# Shaping a minibinder for acyl carrier protein

A serine at the start of a helix is the hallmark of bacterial acyl carrier proteins, anchoring the arm that holds a growing fatty acid. Here, one such protein is the target of a 63-residue minibinder.

Target sequence: MTRDDIMEKVVEVLEDALGADPEDIVPAASLTADLDAESIDFLDIVFKLEQTFGFKVGQGELFPENMTDNEEWVQGDDITEAGMAMLQEKLPHVDLTPVIESKKVSKLAGIVTVDSIVNFVERKLDAAG

Starting binder: SDFSEILEFLRFLIDKGDFRNERTVEKFQRYFDILAQQAESGGELEAVRELRREFLEKVLENQ

Modelled complex:
Amino acid sequence: MTRDDIMEKVVEVLEDALGADPEDIVPAASLTADLDAESIDFLDIVFKLEQTFGFKVGQGELFPENMTDNEEWVQGDDITEAGMAMLQEKLPHVDLTPVIESKKVSKLAGIVTVDSIVNFVERKLDAAG
Amino acid sequence: SDFSEILEFLRFLIDKGDFRNERTVEKFQRYFDILAQQAESGGELEAVRELRREFLEKVLENQ
């Protein structure tokens, strides 16, 4: 399955889950900031991705969980070295540049884009072999 | 496995507690229906019903 094939199916998933216009579902679009996704929509997206591509998605694999309660990872709005390492390990599909450069946990808001979803699916299918 | 993972994720979202959008509430209700259909024991069905009850209480509190 090519990346273009994955993108077409991801657009359909996001259109279904979010009610977004397909012309707005572009690679750089943030799911929350640009496509108006809410927390439950990520469960719906996960479920639809599993049905469409035949893999399983674990809790926290696709979208970052709230890390502000963990003083090892976050102190105020600042992400620690341990927190940054955890994010990079858990979210290899996400372009974390805004968070890495700022070290601010507030920059995680809106960090997951359409391209992040395509990257995630691509990595999952490669792992399955 | 899928039942437990979905139930645990719904519990997590409910504890985070932002349900002001009617579309969002409808999605929760749909996933509770799915879990109730997938429940393989009385214990699993009761776990779904208990979480649904907690959810609805939080929805009313946010009004």

All structures and outcomes here come from computed predictions of the interface, not from binding measurements. Each trial makes two substitutions in the running best, and they are discarded unless said to carry forward. Substituted residues belong to the binder, and the partners they touch belong to the target.

## Trial 1: glutamate 5 to glutamine, arginine 23 to leucine

Glu5 has no steady partner, while Arg23 forms a salt bridge with target Asp41. What happens when both lose their charge?

Prediction: Binding is weaker. The variant has no reliable pose, but leucine cannot pair with aspartate, so the missing bridge is a plausible cause.

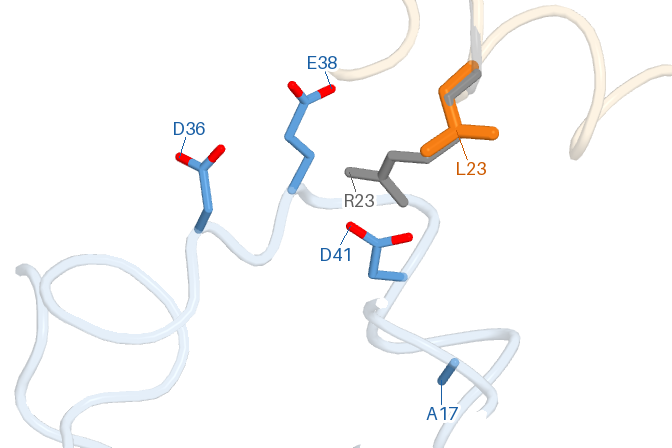
Arginine 23 (gray) to leucine (orange), overlaid on the earlier pose, with target Asp36, Glu38 and Asp41 in blue. Only one of the repeated predictions is pictured each time, with dashes for its possible hydrogen bonds; some don't hold up in repeat predictions, and the text doesn't count them.

## Trial 2: phenylalanine 12 to tryptophan, tyrosine 31 to phenylalanine

Phe12 grazes target Asn66. Tyr31 rests on Leu43, Asp44 and Phe47 and hydrogen-bonds to Asp44. How does this exchange of rings fare?

Prediction: Binding is much stronger, and both substitutions carry forward. Trp12 packs against Asn66 and hydrogen-bonds to Asp69, while Phe31 keeps its packing without the hydroxyl. The larger ring at 12 may help, as may a less polar one at 31.

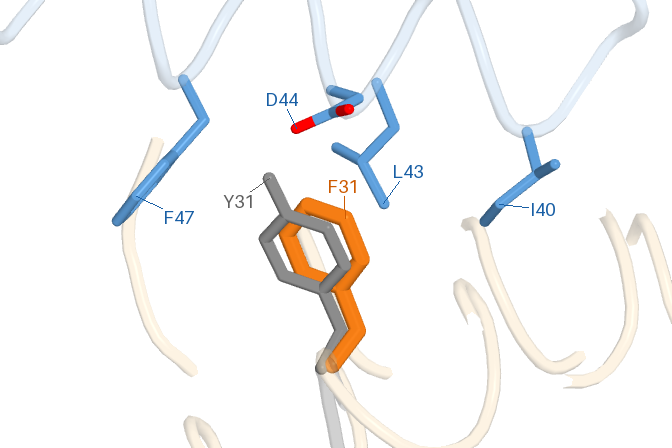
Tyrosine 31 to phenylalanine, with target Leu43, Asp44 and Phe47.

## Trial 3: lysine 16 to methionine, lysine 27 to asparagine

Lys16 has no regular contact. Lys27 lies against target Ile40, forms salt bridges with Asp41 and Asp44, and hydrogen-bonds to the Ala17 backbone. Can neutral residues stand in?

Prediction: The effect is strongly negative, with no dependable pose. Asparagine probably lacks the reach and charge to replace Lys27.

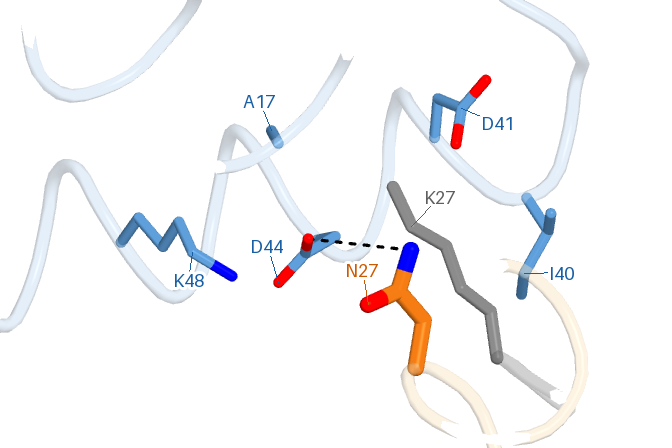
Lysine 27 to asparagine, with target Ala17, Ile40, Asp41 and Asp44.

## Trial 4: phenylalanine 9 to leucine, threonine 24 to isoleucine

Phe9 touches target Leu43, Phe63 and Glu65, and Thr24 hydrogen-bonds to Glu38 beside its contact with Ile40. What do aliphatic replacements do?

Prediction: Binding is essentially unchanged. Leu9 keeps only Leu43, and Ile24 packs on Glu38 and Ile40. Neither the ring nor the hydroxyl seems indispensable.

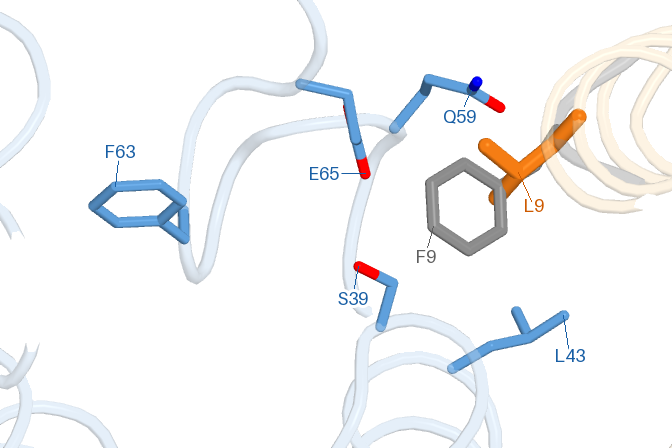
Phenylalanine 9 to leucine, with target Leu43, Phe63 and Glu65.

## Trial 5: serine 1 to isoleucine, asparagine 21 to glutamine

Ser1 hydrogen-bonds to target Glu50 and the Val57 backbone, as Asn21 does to Glu38. Does extra bulk matter?

Prediction: The effect is neutral. Ile1 bonds to both partners through its backbone and adds Val46, while Gln21 still reaches Glu38. The extra packing apparently counts for little.

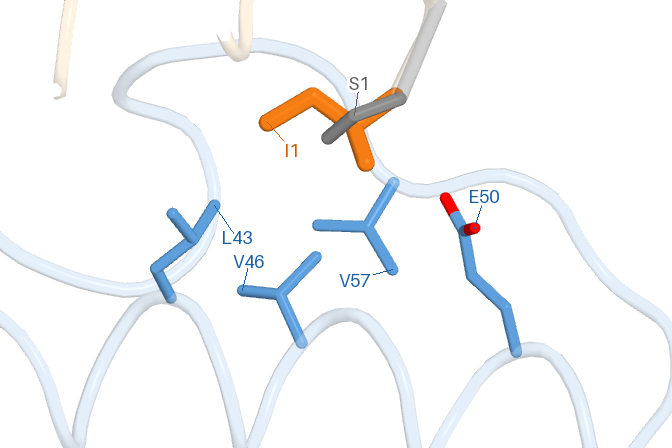
Serine 1 to isoleucine, with target Val46, Glu50 and Val57.

## Trial 6: serine 1 to methionine, isoleucine 6 to threonine

Ser1 ties the binder's tip to target Glu50 and Val57, and Ile6 leans on Leu43. What if one grows and the other shrinks?

Prediction: Binding is stronger, so this pair joins the running best. Met1 bonds to both partners through its backbone and spreads over Leu43, Val46 and Gln59. Thr6 touches Leu43 and Phe47. Broader coverage of this nonpolar patch may explain the gain.

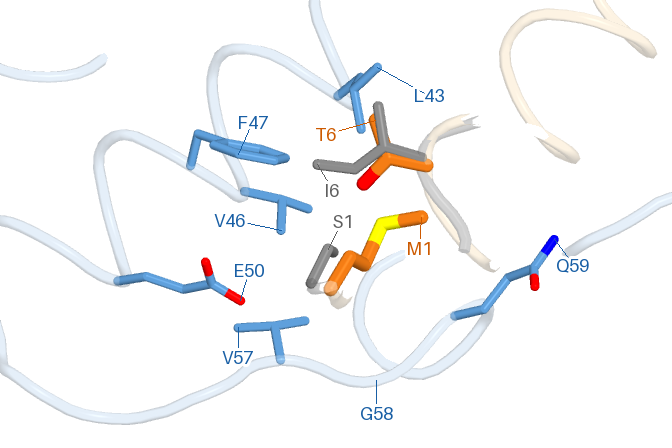
Serine 1 to methionine and isoleucine 6 to threonine, with target Leu43, Val46, Phe47 and Gln59.

## Trial 7: methionine 1 to lysine, threonine 24 to arginine

Met1 covers target Leu43, Val46 and Gln59, while Thr24 hydrogen-bonds to Glu38. How does added positive charge sit with this acidic target?

Prediction: The effect is negative. Lys1 forms a salt bridge with Glu65, and Arg24 with Glu38, but position 1 lets go of Val46 and Gln59. Exposed salt bridges may not repay that lost packing.

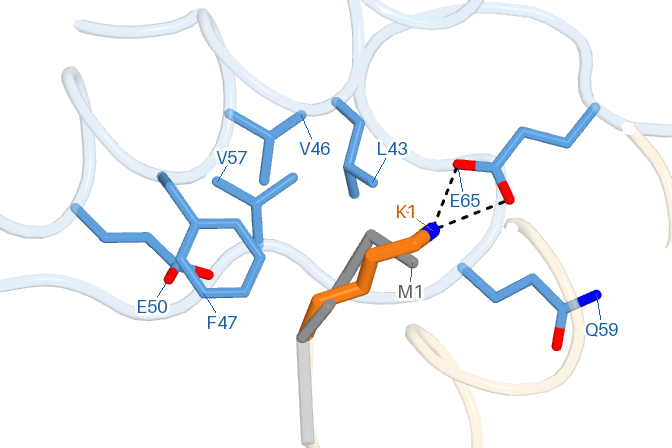
Methionine 1 to lysine, with target Leu43, Val46, Gln59 and Glu65.

## Trial 8: glutamate 5 to arginine, glutamate 8 to arginine

Glu5 packs against target Gln59, which Glu8 only brushes. What follows from reversing both charges?

Prediction: Binding is weaker. Arg5 skims Gly58 and Gln59, and Arg8 finds no partner. Binder Met1 loses Gln59 and its Val57 bond, suggesting a loosened tip.

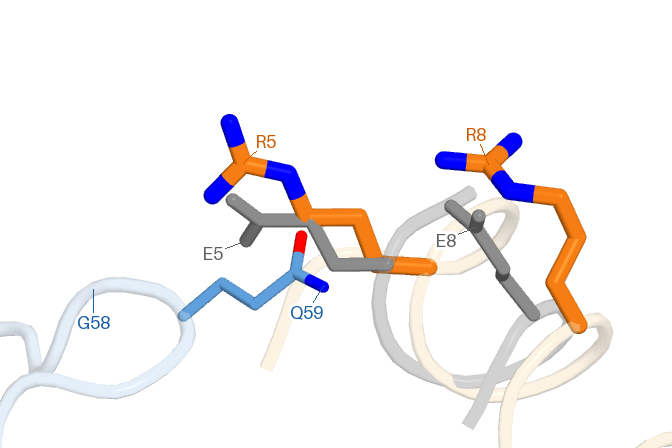
Glutamates 5 and 8 to arginine, with target Gly58 and Gln59.

## Trial 9: glutamate 5 to glutamine, threonine 24 to leucine

Glu5 rests on target Gln59, and Thr24 bonds to Glu38. How do an amide and a hydrocarbon compare?

Prediction: The effect is negative. Gln5 hardly meets Gln59, Leu24 packs on Glu38, and binder Lys27 loses its Ala17 bond. Small losses may add up.

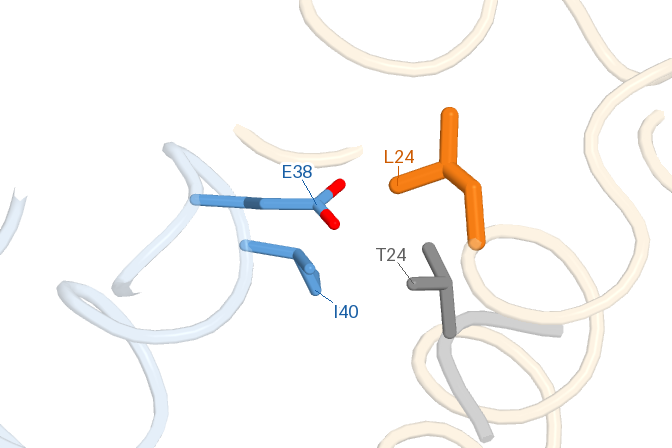
Threonine 24 to leucine, with target Glu38 and Ile40.

## Trial 10: arginine 30 to glutamate, phenylalanine 31 to isoleucine

Arg30 sits near the like-charged target Lys48. Phe31 covers Ile40, Leu43, Asp44 and Phe47. What does reworking these neighbours do?

Prediction: Binding stays about level. Glu30 meets another like charge, Asp44, and Ile31 retains all but Leu43. One repulsion seems to replace another while most packing survives.

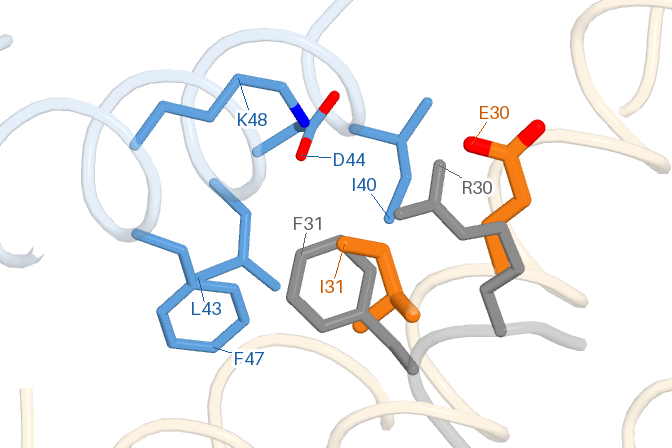
Arginine 30 to glutamate and phenylalanine 31 to isoleucine, with target Asp44, Phe47 and Lys48.

## Trial 11: threonine 24 to valine, leucine 56 to glutamate

Thr24 hydrogen-bonds to target Glu38, whereas Leu56, on the binder's third helix, has no steady contact. Do these swaps register?

Prediction: The effect is positive, and both carry forward. Val24 packs on Glu38 and Ile40, and Glu56 stays off the interface. Valine may fit well, but isoleucine made the same contacts in a neutral trial, so contacts alone do not explain the gain.

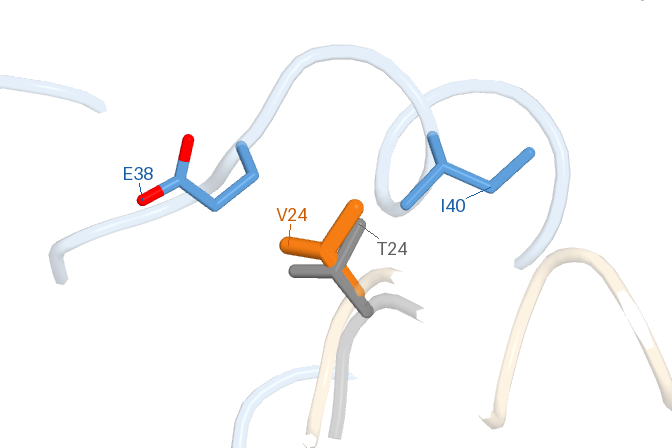
Threonine 24 to valine, with target Glu38 and Ile40.

## Trial 12: leucine 10 to aspartate, leucine 13 to phenylalanine

On the binder's first helix, Leu10 meets target Leu43, and Leu13 meets Ser39 and Ile40. What comes of a charge and a ring here?

Prediction: Binding is far weaker, and no trustworthy pose emerges. Aspartate is probably costly against Leu43, and phenylalanine may crowd Ser39.

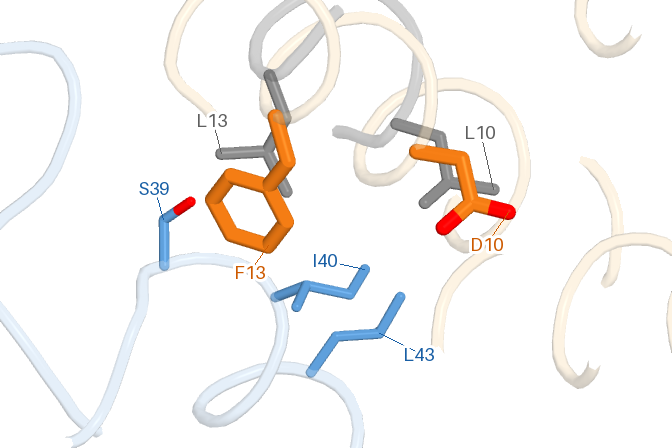
Leucine 10 to aspartate and leucine 13 to phenylalanine, with target Ser39, Ile40 and Leu43.

## Trial 13: leucine 13 to arginine, phenylalanine 31 to aspartate

Leu13 touches target Ser39 and Ile40, while Phe31 spans Ile40, Leu43, Asp44 and Phe47. How are charges received here?

Prediction: The effect is strongly negative, leaving the pose uncertain. Both charges would face nonpolar surface, and Asp31 may also repel Asp44.

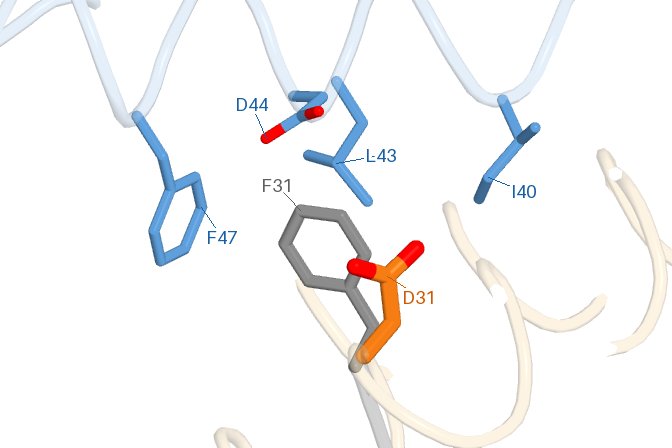
Phenylalanine 31 to aspartate, overlaid on the earlier pose, with target Leu43, Asp44 and Phe47.

## Trial 14: glutamate 5 to tyrosine, threonine 6 to valine

Glu5 contacts target Gln59, and Thr6 contacts Leu43 and Phe47. What does a more hydrophobic pair do?

Prediction: Binding is weaker. Tyr5 keeps Gln59 and hydrogen-bonds to Glu65, but Val6 loses Phe47. Binder Met1 again parts from Val57 and Gln59, which may outweigh the new bond.

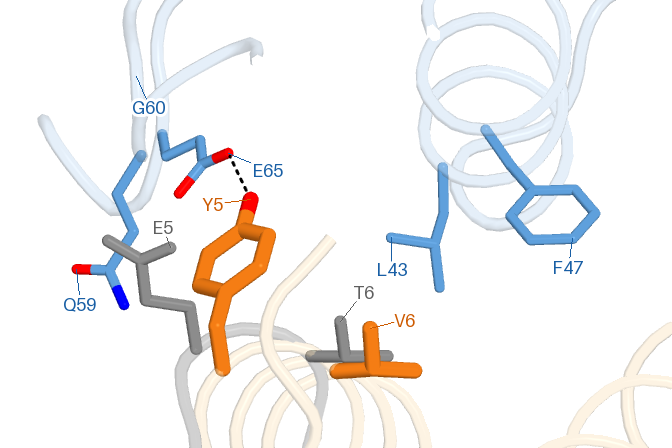
Glutamate 5 to tyrosine and threonine 6 to valine, with target Phe47, Gln59 and Glu65.

## Trial 15: leucine 13 to glycine, phenylalanine 31 to leucine

Leu13 lies on target Ser39 and Ile40, and Phe31 on Ile40, Leu43, Asp44 and Phe47. What happens when both shrink?

Prediction: The effect is negative. Leu31 keeps the same partners, but Gly13 has none. Glycine likely leaves a gap and may loosen the helix.

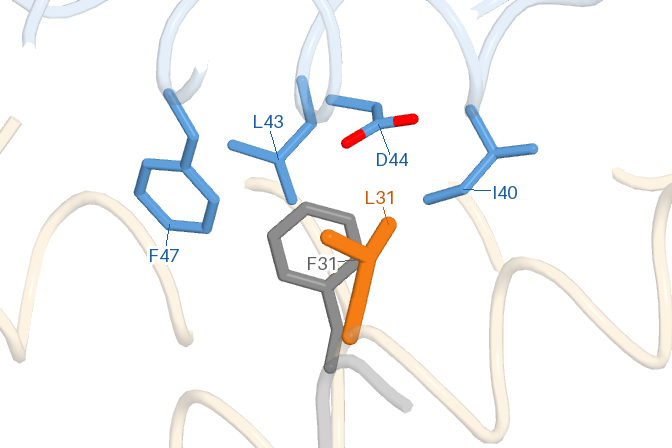
Phenylalanine 31 to leucine, with target Ile40, Leu43, Asp44 and Phe47.

## Trial 16: leucine 13 to histidine, arginine 23 to alanine

Leu13 sits against target Ser39 and Ile40, and Arg23 pairs with Asp41. How do the replacements fare?

Prediction: Binding is weaker. His13 holds only Ser39, and Ala23 reaches nothing. Losing either Ile40 or the salt bridge could be responsible.

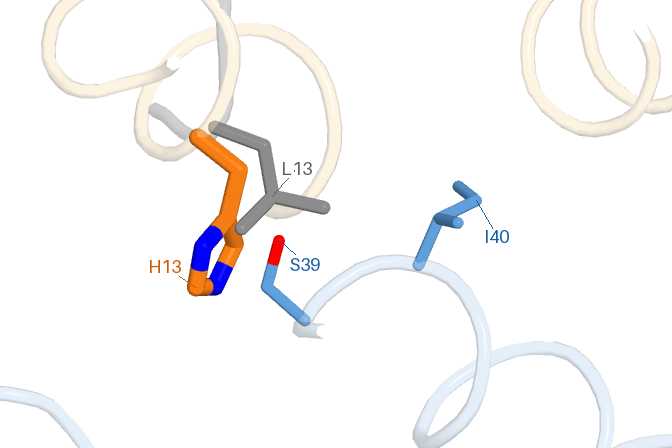
Leucine 13 to histidine, with target Ser39 and Ile40.

## Trial 17: glutamate 5 to tyrosine, lysine 27 to isoleucine

Glu5 touches target Gln59. Lys27 combines packing with polar links to Ala17, Asp41 and Asp44. What do bulky, uncharged residues offer?

Prediction: Binding is much weaker. Tyr5 keeps Gln59 and Ile27 packs on Ile40 and Asp44, but lysine's polar links vanish. Tyr5 accompanied a milder loss earlier, which points toward position 27.

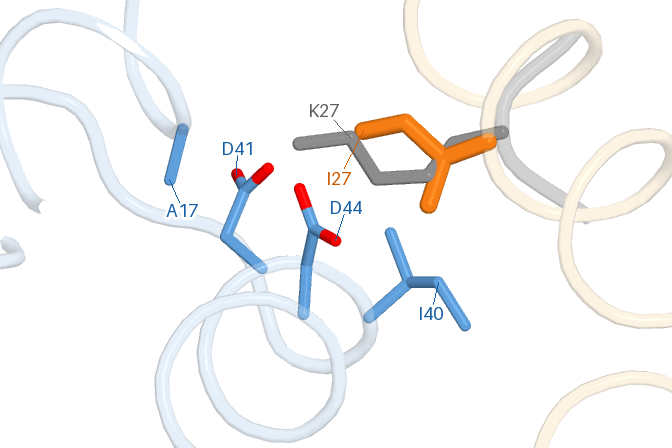
Lysine 27 to isoleucine, with target Ala17, Ile40, Asp41 and Asp44.

## Trial 18: phenylalanine 9 to serine, leucine 13 to alanine

Phe9 packs against target Leu43, and Leu13 against Ser39 and Ile40. What results from trimming both?

Prediction: The effect is positive, and both enter the running best. Ser9 keeps Leu43 and hydrogen-bonds to Glu65. Ala13, unlike glycine, retains both partners, and its backbone bonds to Ser39. Binder Trp12 gains Ser39 and Glu65, suggesting that the helix settles closer.

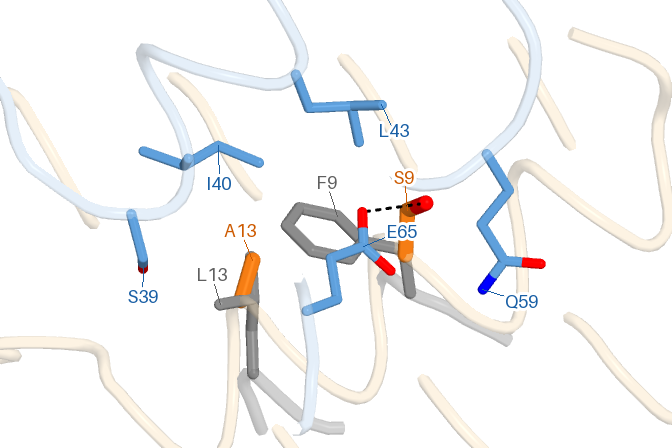
Phenylalanine 9 to serine and leucine 13 to alanine, with target Ser39, Ile40, Leu43 and Glu65.

## Trial 19: lysine 16 to glutamine, isoleucine 34 to methionine

Lys16 grazes target Ser39 and Thr68, and Ile34 has no lasting contact. Do these edge positions matter?

Prediction: Binding hardly changes. Gln16 brushes Ser39 and Met34 reaches Phe47, apparently too peripheral a contact to count.

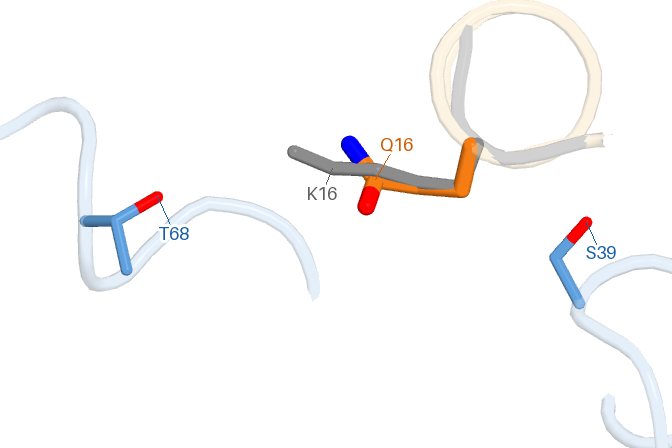
Lysine 16 to glutamine, with target Ser39 and Thr68.

## What this target wants

The overall best comes from trial 18 and also carries the substitutions of trials 2, 6 and 11. Its modelled interface is confident, and its predicted binding is much stronger than the starting design's.

Final binder: MDFSETLESLRWAIDKGDFRNERVVEKFQRFFDILAQQAESGGELEAVRELRREFEEKVLENQ

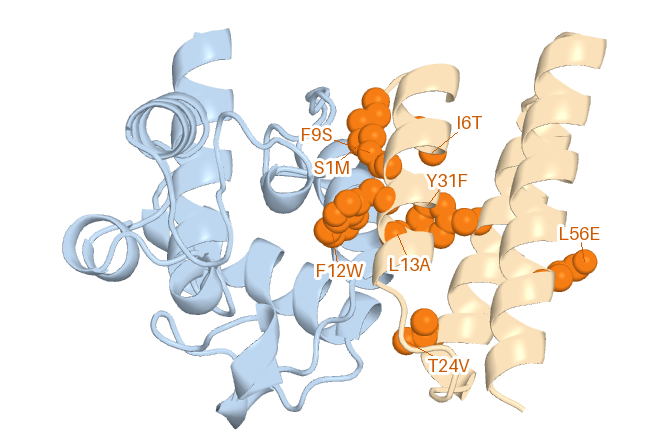
The final complex, with the target pale blue, the binder pale orange and side chains that differ from the start as orange spheres.

Every substitution was tested in a pair, so individual roles remain inferences. The predictions favor nonpolar cover for target Ile40, Leu43, Val46 and Phe47, supplied by binder Met1, Leu10, Phe28 and Phe31 with help from Thr6. They also favor long, positive side chains facing the target's acids: binder Arg23 at Asp41, and especially Lys27 at Asp41 and Asp44.

Along the binder's first helix, the favored arrangement puts small Ser9 and Ala13 beside a large Trp12, against target Ser39 and Glu65. Compact Val24 suits target Glu38, and binder Glu5 is best left against Gln59.

The predictions argue against removing the charge at binder position 23 or 27, putting aspartate at 10 or 31, and placing glycine, arginine or a ring at 13. Extra positive charge elsewhere brings no predicted gain in the trials that add it, acidic though this target is.